# Antibody Fv variants against a paired amphipathic helix protein

The target is a paired amphipathic helix protein from Agaricineae, or possibly one domain of it.

Target sequence: MLHLNRDEAVSFVDNVRYSFEQDPGKYDRFLDIMKDLKANVIDPGDVIVQIAALFNGHPSLAREFNAFLPPGYRLHPTGEGPSSCIILYTPEGNTVYPRDYARRGSRS

Starting Fv, with heavy (HC) and light (LC) chains each numbered sequentially: VH: QVQLQESGPGLVKPSQTLSLTCSFSGFSLTDSITQVGWIRQPSGKGLEWLAHIDRRGSKTYNPSLKSRLTISKDTSKNQVSLKITSVTAADTAVYFCARSFYFLQFIDSWGQGTLVTVSS VL: DIQMTQSTSSLSASVGDRVTITCRASQSIGNNLNWYQQKPGKAVKLLIYWADYLDSGVPSRFSGSGSGTDYTLTISSLQQEDFATYFCQQDLSSSQTFGQGTKLEIK

Here is the predicted structure of the unmutated complex.
Amino acid sequence: MLHLNRDEAVSFVDNVRYSFEQDPGKYDRFLDIMKDLKANVIDPGDVIVQIAALFNGHPSLAREFNAFLPPGYRLHPTGEGPSSCIILYTPEGNTVYPRDYARRGSRS
Amino acid sequence: QVQLQESGPGLVKPSQTLSLTCSFSGFSLTDSITQVGWIRQPSGKGLEWLAHIDRRGSKTYNPSLKSRLTISKDTSKNQVSLKITSVTAADTAVYFCARSFYFLQFIDSWGQGTLVTVSS
Amino acid sequence: DIQMTQSTSSLSASVGDRVTITCRASQSIGNNLNWYQQKPGKAVKLLIYWADYLDSGVPSRFSGSGSGTDYTLTISSLQQEDFATYFCQQDLSSSQTFGQGTKLEIK
């Protein structure tokens, strides 16, 4: 069960918008990915890989986004700075590294 | 405070085009994850979602009605419009304008509704 | 399309009663289930989102529960202002659908 209420969800989206204010295309991309997930257009694993790639350099957004993830998925930032990357853990027990999800993201 | 208000013709003849306008305040389609859309309710019946549109003009339609629906926006006027072509008595309903959110999708604010009757 | 069924179209109850309204989805929808309240001549009001979250300003006597395909809205002690029609809605798919509504009437 998600432990993120409406106000927390809206606040997180505002954090994403603020974090990407110098790159409005990234914010629009985030919203498109979320819309496609809700519409069942893309696989949840593919959605999470795309979000992980989008949040490179934004470790706090990646940590906050974990509240939206289905059980067994987890984003783990490698550091706190702008060069940080995001490691994805899956419910199958796999670990997806930045190199690997760049390949998966390109098929969409 | 968020407010939405529907404006419509009241009475429309069969085969004509029904045009509706939603004027809203307390938010803007340029500032948030908001979508504005339309839901209708025939007398004594349930609710039927019709369409919504986001800040970029991305449109989503109820598949069963898609061929007859056109949604559009005027961001500077805070307005969203809906057209339904080739109306019949089955299109008689109260029409609601409503706000929702992209990936959240629940409807948090509704207008009062406007009745449209399709009659000869 | 995901079909939403509210098998009870009308309920009669008295002030102070505990009332349960049910909703069934034709397939599993997880927490993608919302509840709305409609009174004649009034704008529809969001009560419950994501199956069991109360919207801001909704009295605590309202609660939602359920998962998978079966969902309930409960009013723990019915008040005079709670007589209305209640709709469930799924928003898992882009083609959102509503239940047919359950009208709660004063006994």

All structures and binding effects here are predictions from modelled interfaces, not measurements.

1. HC Y102N replaces a CDR-H3 tyrosine that lies against target L31 and K35. If this change is made, the Fv is predicted to bind about equally well, so the starting design remains the current lead. The asparagine keeps the contact with K35 but no longer reaches L31, which suggests that the ring adds little here.

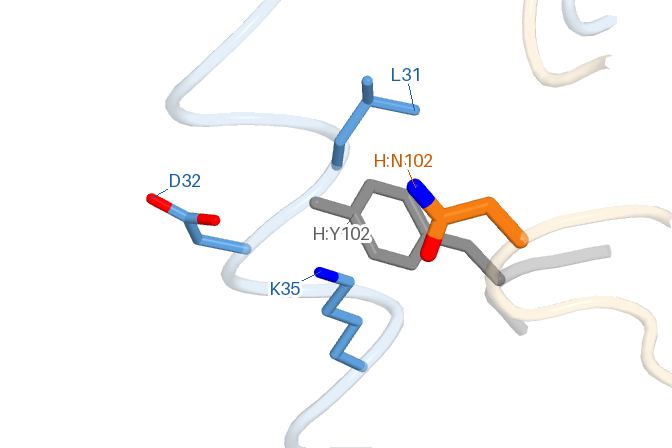
HC Y102N near target L31, D32 and K35, with the old side chain gray, the new one orange and target residues blue. Here and below, any dashes link polar atoms that lie close in one sampled model; the description keeps to bonds found in a majority of the models.

2. LC S94D puts an acid in place of a CDR-L3 serine that has no consistent contact with the target. One would expect this mutant to bind more tightly than the current lead, and the change is carried forward. The aspartate forms a salt bridge with target K35. Pairing with this helical lysine probably outweighs the packing lost between HC D108 and target R6.

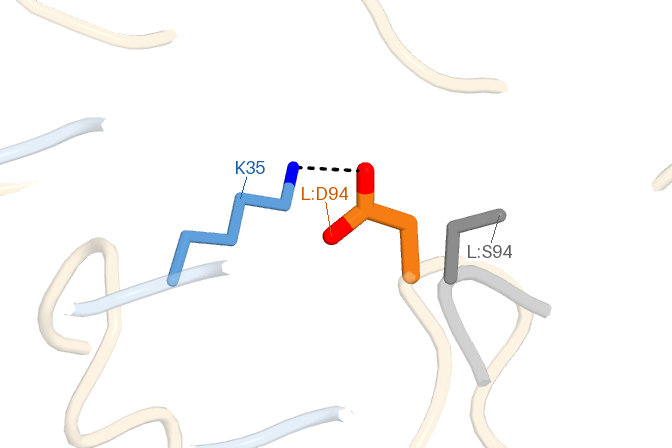
LC S94D and target K35, with the previous binder laid onto the new pose.

3. HC F101Y adds a hydroxyl to a CDR-H3 phenylalanine that only grazes target R6 and V10. The change boosts predicted affinity and is kept. The tyrosine settles against V10, while LC Y53 gains contact with target L4 and LC D91 makes a backbone hydrogen bond with target K38. No hydrogen bond from the new hydroxyl to the target appears, so the benefit may come from closer seating of the ring and the surrounding interface.

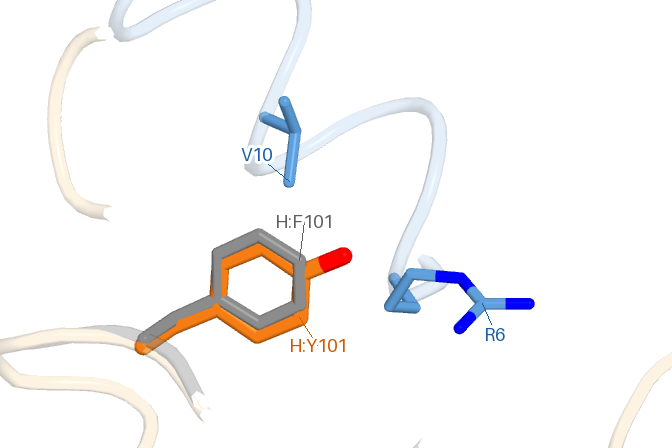
HC F101Y beside target R6 and V10.

4. HC Q105D exchanges a CDR-H3 glutamine resting against target K38 for a shorter, charged residue. It leaves the Fv a stronger binder in the model, and this mutant becomes the current lead. The aspartate forms a salt bridge with K38, which loses its hydrogen bond to LC N32. The lysine appears to favor a carboxylate over neutral amides, even with LC D91 already nearby.

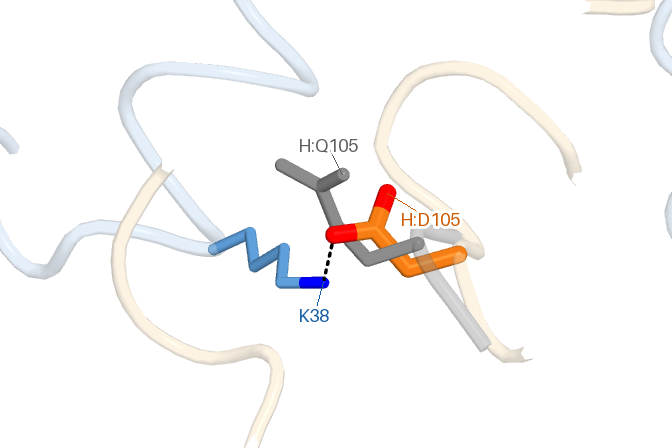
HC Q105D beside target K38.

5. HC S32N + HC R55W + LC Y53I alters three loops. Beforehand, HC S32 in CDR-H1 hydrogen-bonds to target Y27, and HC R55 in CDR-H2 touches Y27 and forms a salt bridge with target D28. LC Y53 in CDR-L2 contacts target N5 and hydrogen-bonds to the backbone of target L2. Against the current lead, the mutant likely wins on predicted binding, and all three changes are carried forward. HC N32 hydrogen-bonds to target D14 and Y27 and leans on R17, HC W55 covers target L31, and LC I53 meets target H3 and N5. LC L92 also gains contact with target A39. The new packing and hydrogen bonding may outweigh the lost polar interactions, but this comparison cannot divide the credit.

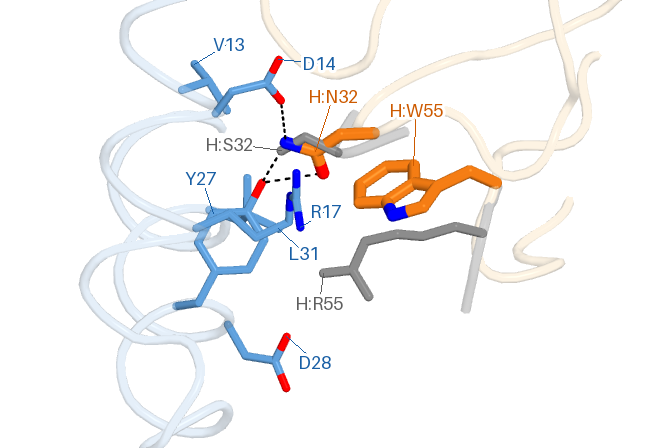
HC S32N + HC R55W among target V13, D14, R17, Y27, D28 and L31.

6. HC L104V shortens the CDR-H3 leucine that sits against target A9. If this change is made, the Fv is expected to bind worse, so leucine stays. The valine loses A9 and only brushes target K38. Contacts of HC F103 with target L31 and of LC L92 with target A39 also disappear, although packing around target R6 increases. Reaching a residue as small as alanine probably takes the extra length of leucine.

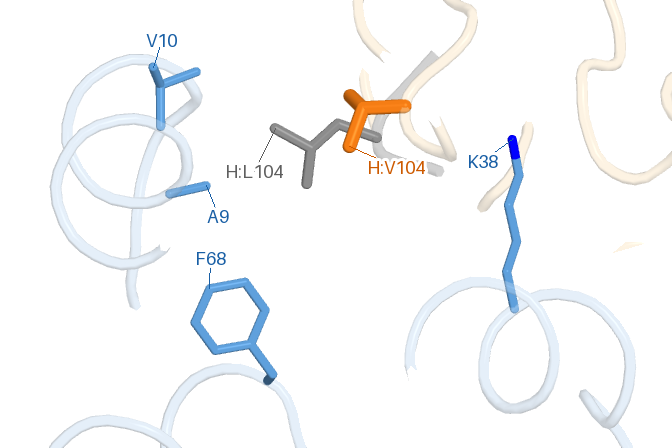
HC L104V with target A9, V10, K38 and F68.

7. HC N32S restores the starting serine in place of the asparagine that contacts target D14, R17 and Y27. One would expect this mutant to bind about as tightly as the current lead, which keeps its asparagine. Serine holds only the hydrogen bond to Y27, while LC N32 regains its bond to target K38. The additional asparagine contacts seem dispensable, pointing to HC R55W, LC Y53I or both as the source of the gain in mutant 5.

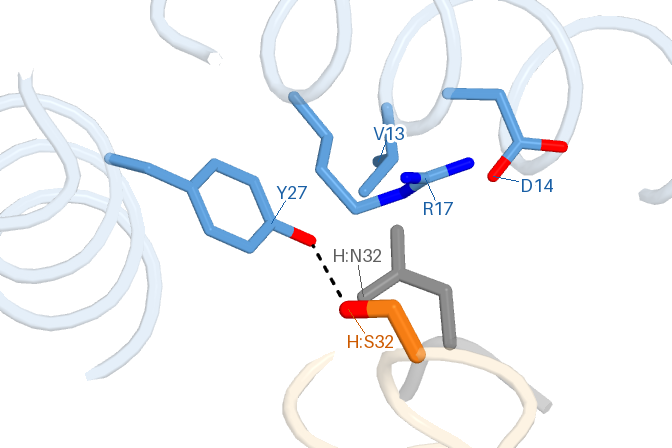
HC N32S with target V13, D14, R17 and Y27.

8. LC D55E lengthens a CDR-L2 acid that forms a salt bridge with target R6. The change leaves computed affinity about the same and is not adopted. Glutamate makes the same bridge, and LC W50 picks up contact with R6. The long, flexible arginine can probably accommodate a carboxylate at either distance.

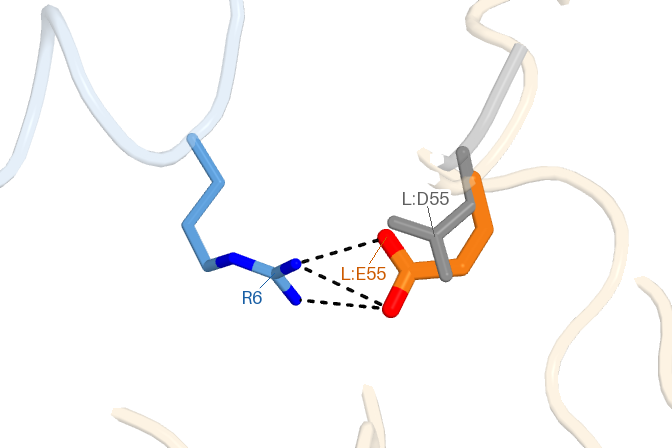
LC D55E beside target R6.

9. HC N32E + HC I33F + LC L92Y changes two CDR-H1 residues and one in CDR-L3. The asparagine contacts target D14, R17 and Y27, the isoleucine target V13, and the leucine target A39. The combination leaves the Fv a far weaker predicted binder and is dropped. The model cannot place this mutant reliably on the target, so no new contacts can explain the result. Repulsion between the glutamate and target D14 is plausible, as is crowding by either new ring, but none is tested alone.

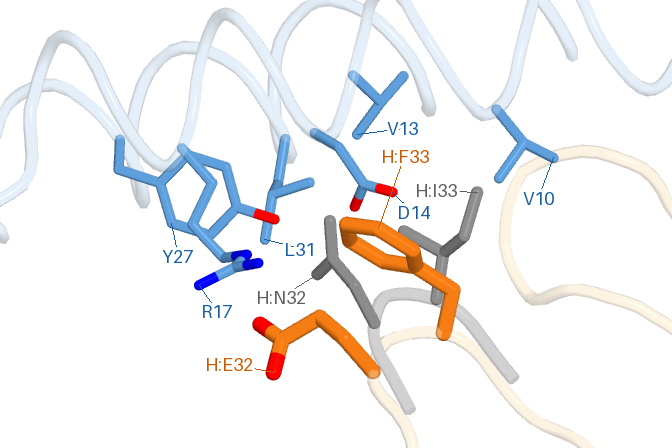
HC N32E + HC I33F with target V10, V13, D14, R17, Y27 and L31.

10. LC D52T removes the charge from a CDR-L2 residue in marginal contact with target H3. Against the current lead, it likely ties on modelled binding, and the aspartate is retained. The threonine makes no lasting contact with the target, consistent with a peripheral position that has little to lose.

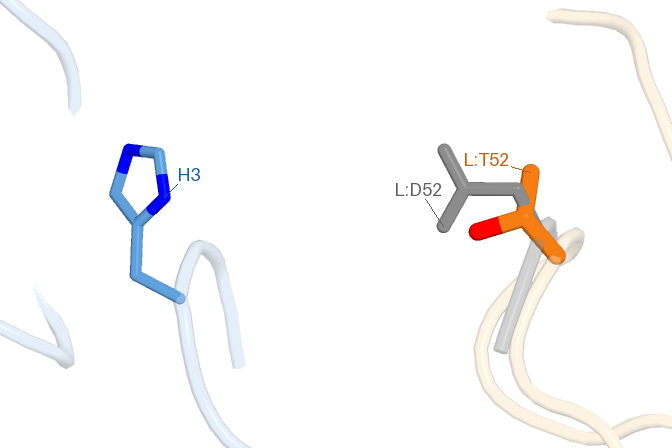
LC D52T near target H3.

11. LC D91L puts a nonpolar side chain in CDR-L3, where the aspartate holds target K38 through both a salt bridge and a backbone hydrogen bond. With this change, the Fv is predicted to bind worse, and the current lead stands. The backbone bond survives but the salt bridge does not, and some packing shifts elsewhere. The lost charge pair is the likeliest cause, implying that HC D105 alone does not fully satisfy the lysine.

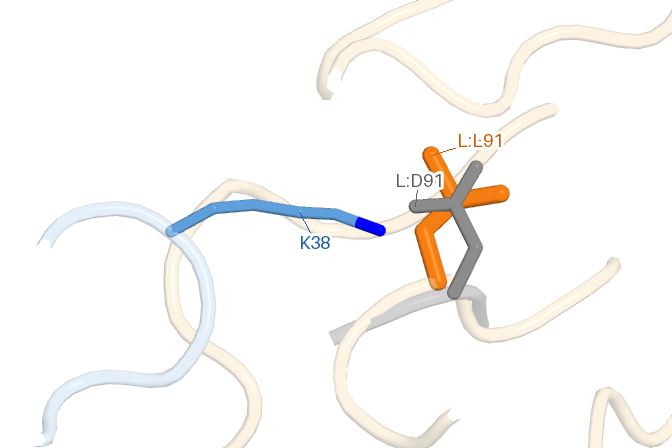
LC D91L beside target K38.

12. HC W55Y substitutes a smaller aromatic for the CDR-H2 tryptophan lying on target L31. One would expect the mutant to bind more weakly than the current lead, so tryptophan is kept. The tyrosine only skims target Y27 and L31. The broad indole probably covers this hydrophobic part of the helix in a way that a single ring cannot.

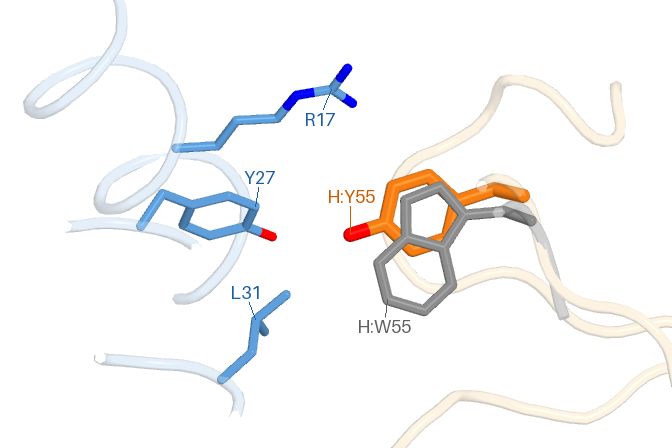
HC W55Y with target R17, Y27 and L31.

13. HC N32S + HC F103L + HC D108Q combines the change from mutant 7 with two in CDR-H3. The asparagine contacts target D14, R17 and Y27; the phenylalanine spans target V13, L31, M34 and K35, with a backbone hydrogen bond to K38; and the aspartate pairs with target R6. Together the changes compromise predicted affinity, and none is kept. The serine again holds only Y27. The leucine contacts M34, K35 and K38 and retains the backbone bond but misses V13 and L31, while the glutamine touches and hydrogen-bonds to R6 without a charge pair. HC D105 also loses its salt bridge, and HC Y102 and L104 lose packing. Since HC N32S alone is neutral, the cost probably lies in one or both CDR-H3 changes.

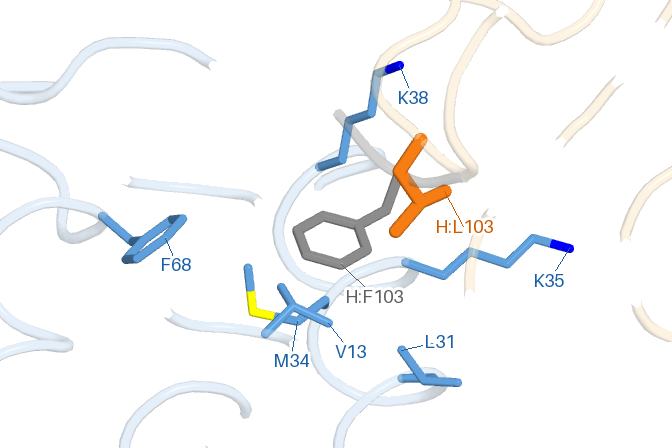
HC F103L among target V13, L31, M34, K35, K38 and F68.

14. LC D52E extends the CDR-L2 aspartate that lightly touches target H3. It leaves the Fv an about equally good binder by prediction, so the current lead is unchanged. The glutamate makes only a glancing contact with target M1. Taken with the threonine result, this suggests that neither charge nor reach matters much here.

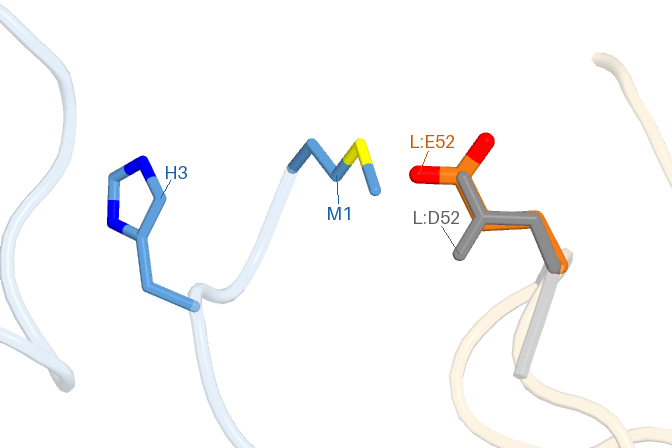
LC D52E near target M1 and H3.

15. LC S56Y places a large ring at a CDR-L2 serine that scarcely reaches target R6. Against the current lead, the predicted result is a likely tie, and serine stays. The tyrosine finds no stable partner on the target, so its added surface presumably goes unused.

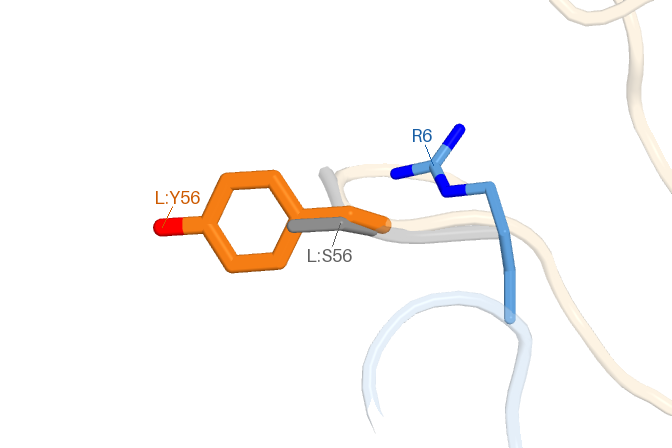
LC S56Y near target R6.

16. HC F103Y + HC L104N + HC D108T falls entirely within CDR-H3. The phenylalanine lies across target V13, L31, M34 and K35, the leucine meets target A9, and the aspartate forms a salt bridge with target R6. If these changes are made, the Fv is expected to bind far worse, and they are set aside. The tyrosine keeps only V13 and M34 and loses the backbone bond to target K38. The asparagine leaves A9, and the threonine touches R6 without balancing its charge. The salt bridge from HC D105 to K38 also goes. Polar groups on a hydrophobic surface and lost charge pairs may both contribute, in unknown shares.

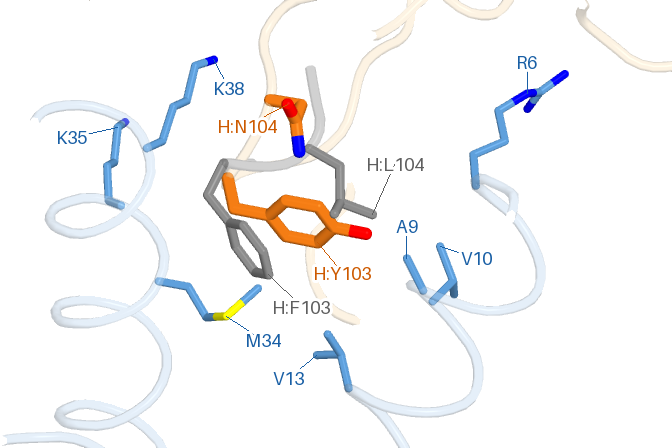
HC F103Y + HC L104N with target R6, A9, V10, V13, M34, K35 and K38.

17. HC Y101A + HC Y102G + HC D108Y removes two CDR-H3 rings and introduces another. HC Y101 rests on target R6 and V10, HC Y102 rests on target L31 and K35, and HC D108 pairs with R6. Against the current lead, the mutant is predicted to lose by a wide margin and is not taken forward. Its modelled placement is too uncertain to assign contacts. Lost packing, a loop loosened by glycine and a missing salt bridge are all possible causes, although mutant 1 suggests that losing the HC Y102 ring is not sufficient by itself.

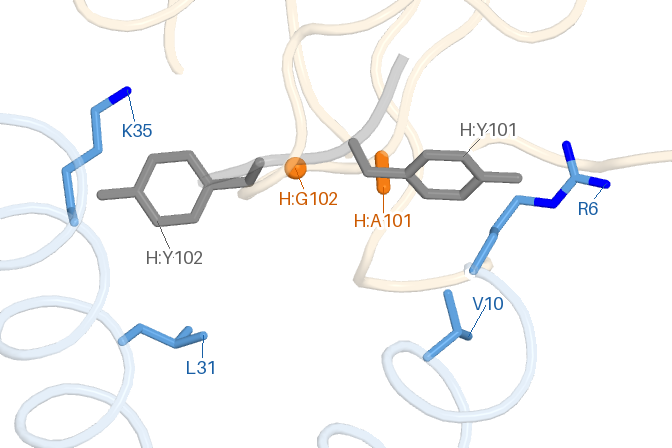
HC Y101A + HC Y102G laid onto the earlier design's pose, with target R6, V10, L31 and K35.

The best design overall is mutant 5, which carries HC S32N + HC R55W + HC F101Y + HC Q105D + LC Y53I + LC S94D. It is predicted to bind far better than the start, and its interface is modelled with confidence.

Final Fv: VH: QVQLQESGPGLVKPSQTLSLTCSFSGFSLTDNITQVGWIRQPSGKGLEWLAHIDWRGSKTYNPSLKSRLTISKDTSKNQVSLKITSVTAADTAVYFCARSYYFLDFIDSWGQGTLVTVSS VL: DIQMTQSTSSLSASVGDRVTITCRASQSIGNNLNWYQQKPGKAVKLLIYWADILDSGVPSRFSGSGSGTDYTLTISSLQQEDFATYFCQQDLSDSQTFGQGTKLEIK

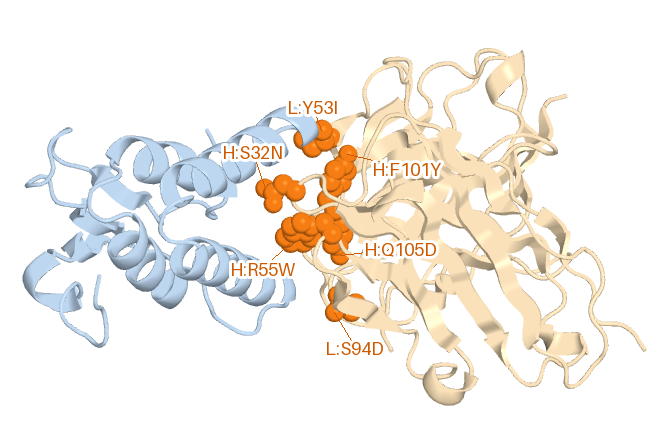
The final complex, with the target pale blue, the binder pale orange and side chains that differ from the start as orange spheres.

The predictions favor acids facing the target's basic residues. LC D94 pairs with target K35, and both HC D105 and LC D91 pair with target K38, each supported by a single change. Target R6 takes HC D108 and either aspartate or glutamate at LC 55, though HC D108 is only tested in combinations.

On the nonpolar faces of the helices, they favor side chains with enough reach and area: tyrosine at HC 101 against target V10, leucine at HC 104 against target A9, and tryptophan at HC 55 against target L31. Phenylalanine at HC 103 spans target V13, L31, M34 and K35 and looks worth preserving, although that evidence also comes from combined changes.

HC 32 accepts serine or asparagine, HC 102 accepts asparagine, and the changes tried at LC 52 and 56 make little predicted difference. The predictions argue against removing the acids around the target lysines, shrinking HC W55 or L104, combining new bulk and charge in CDR-H1 with a ring at LC 92, or replacing several CDR-H3 contact residues at once.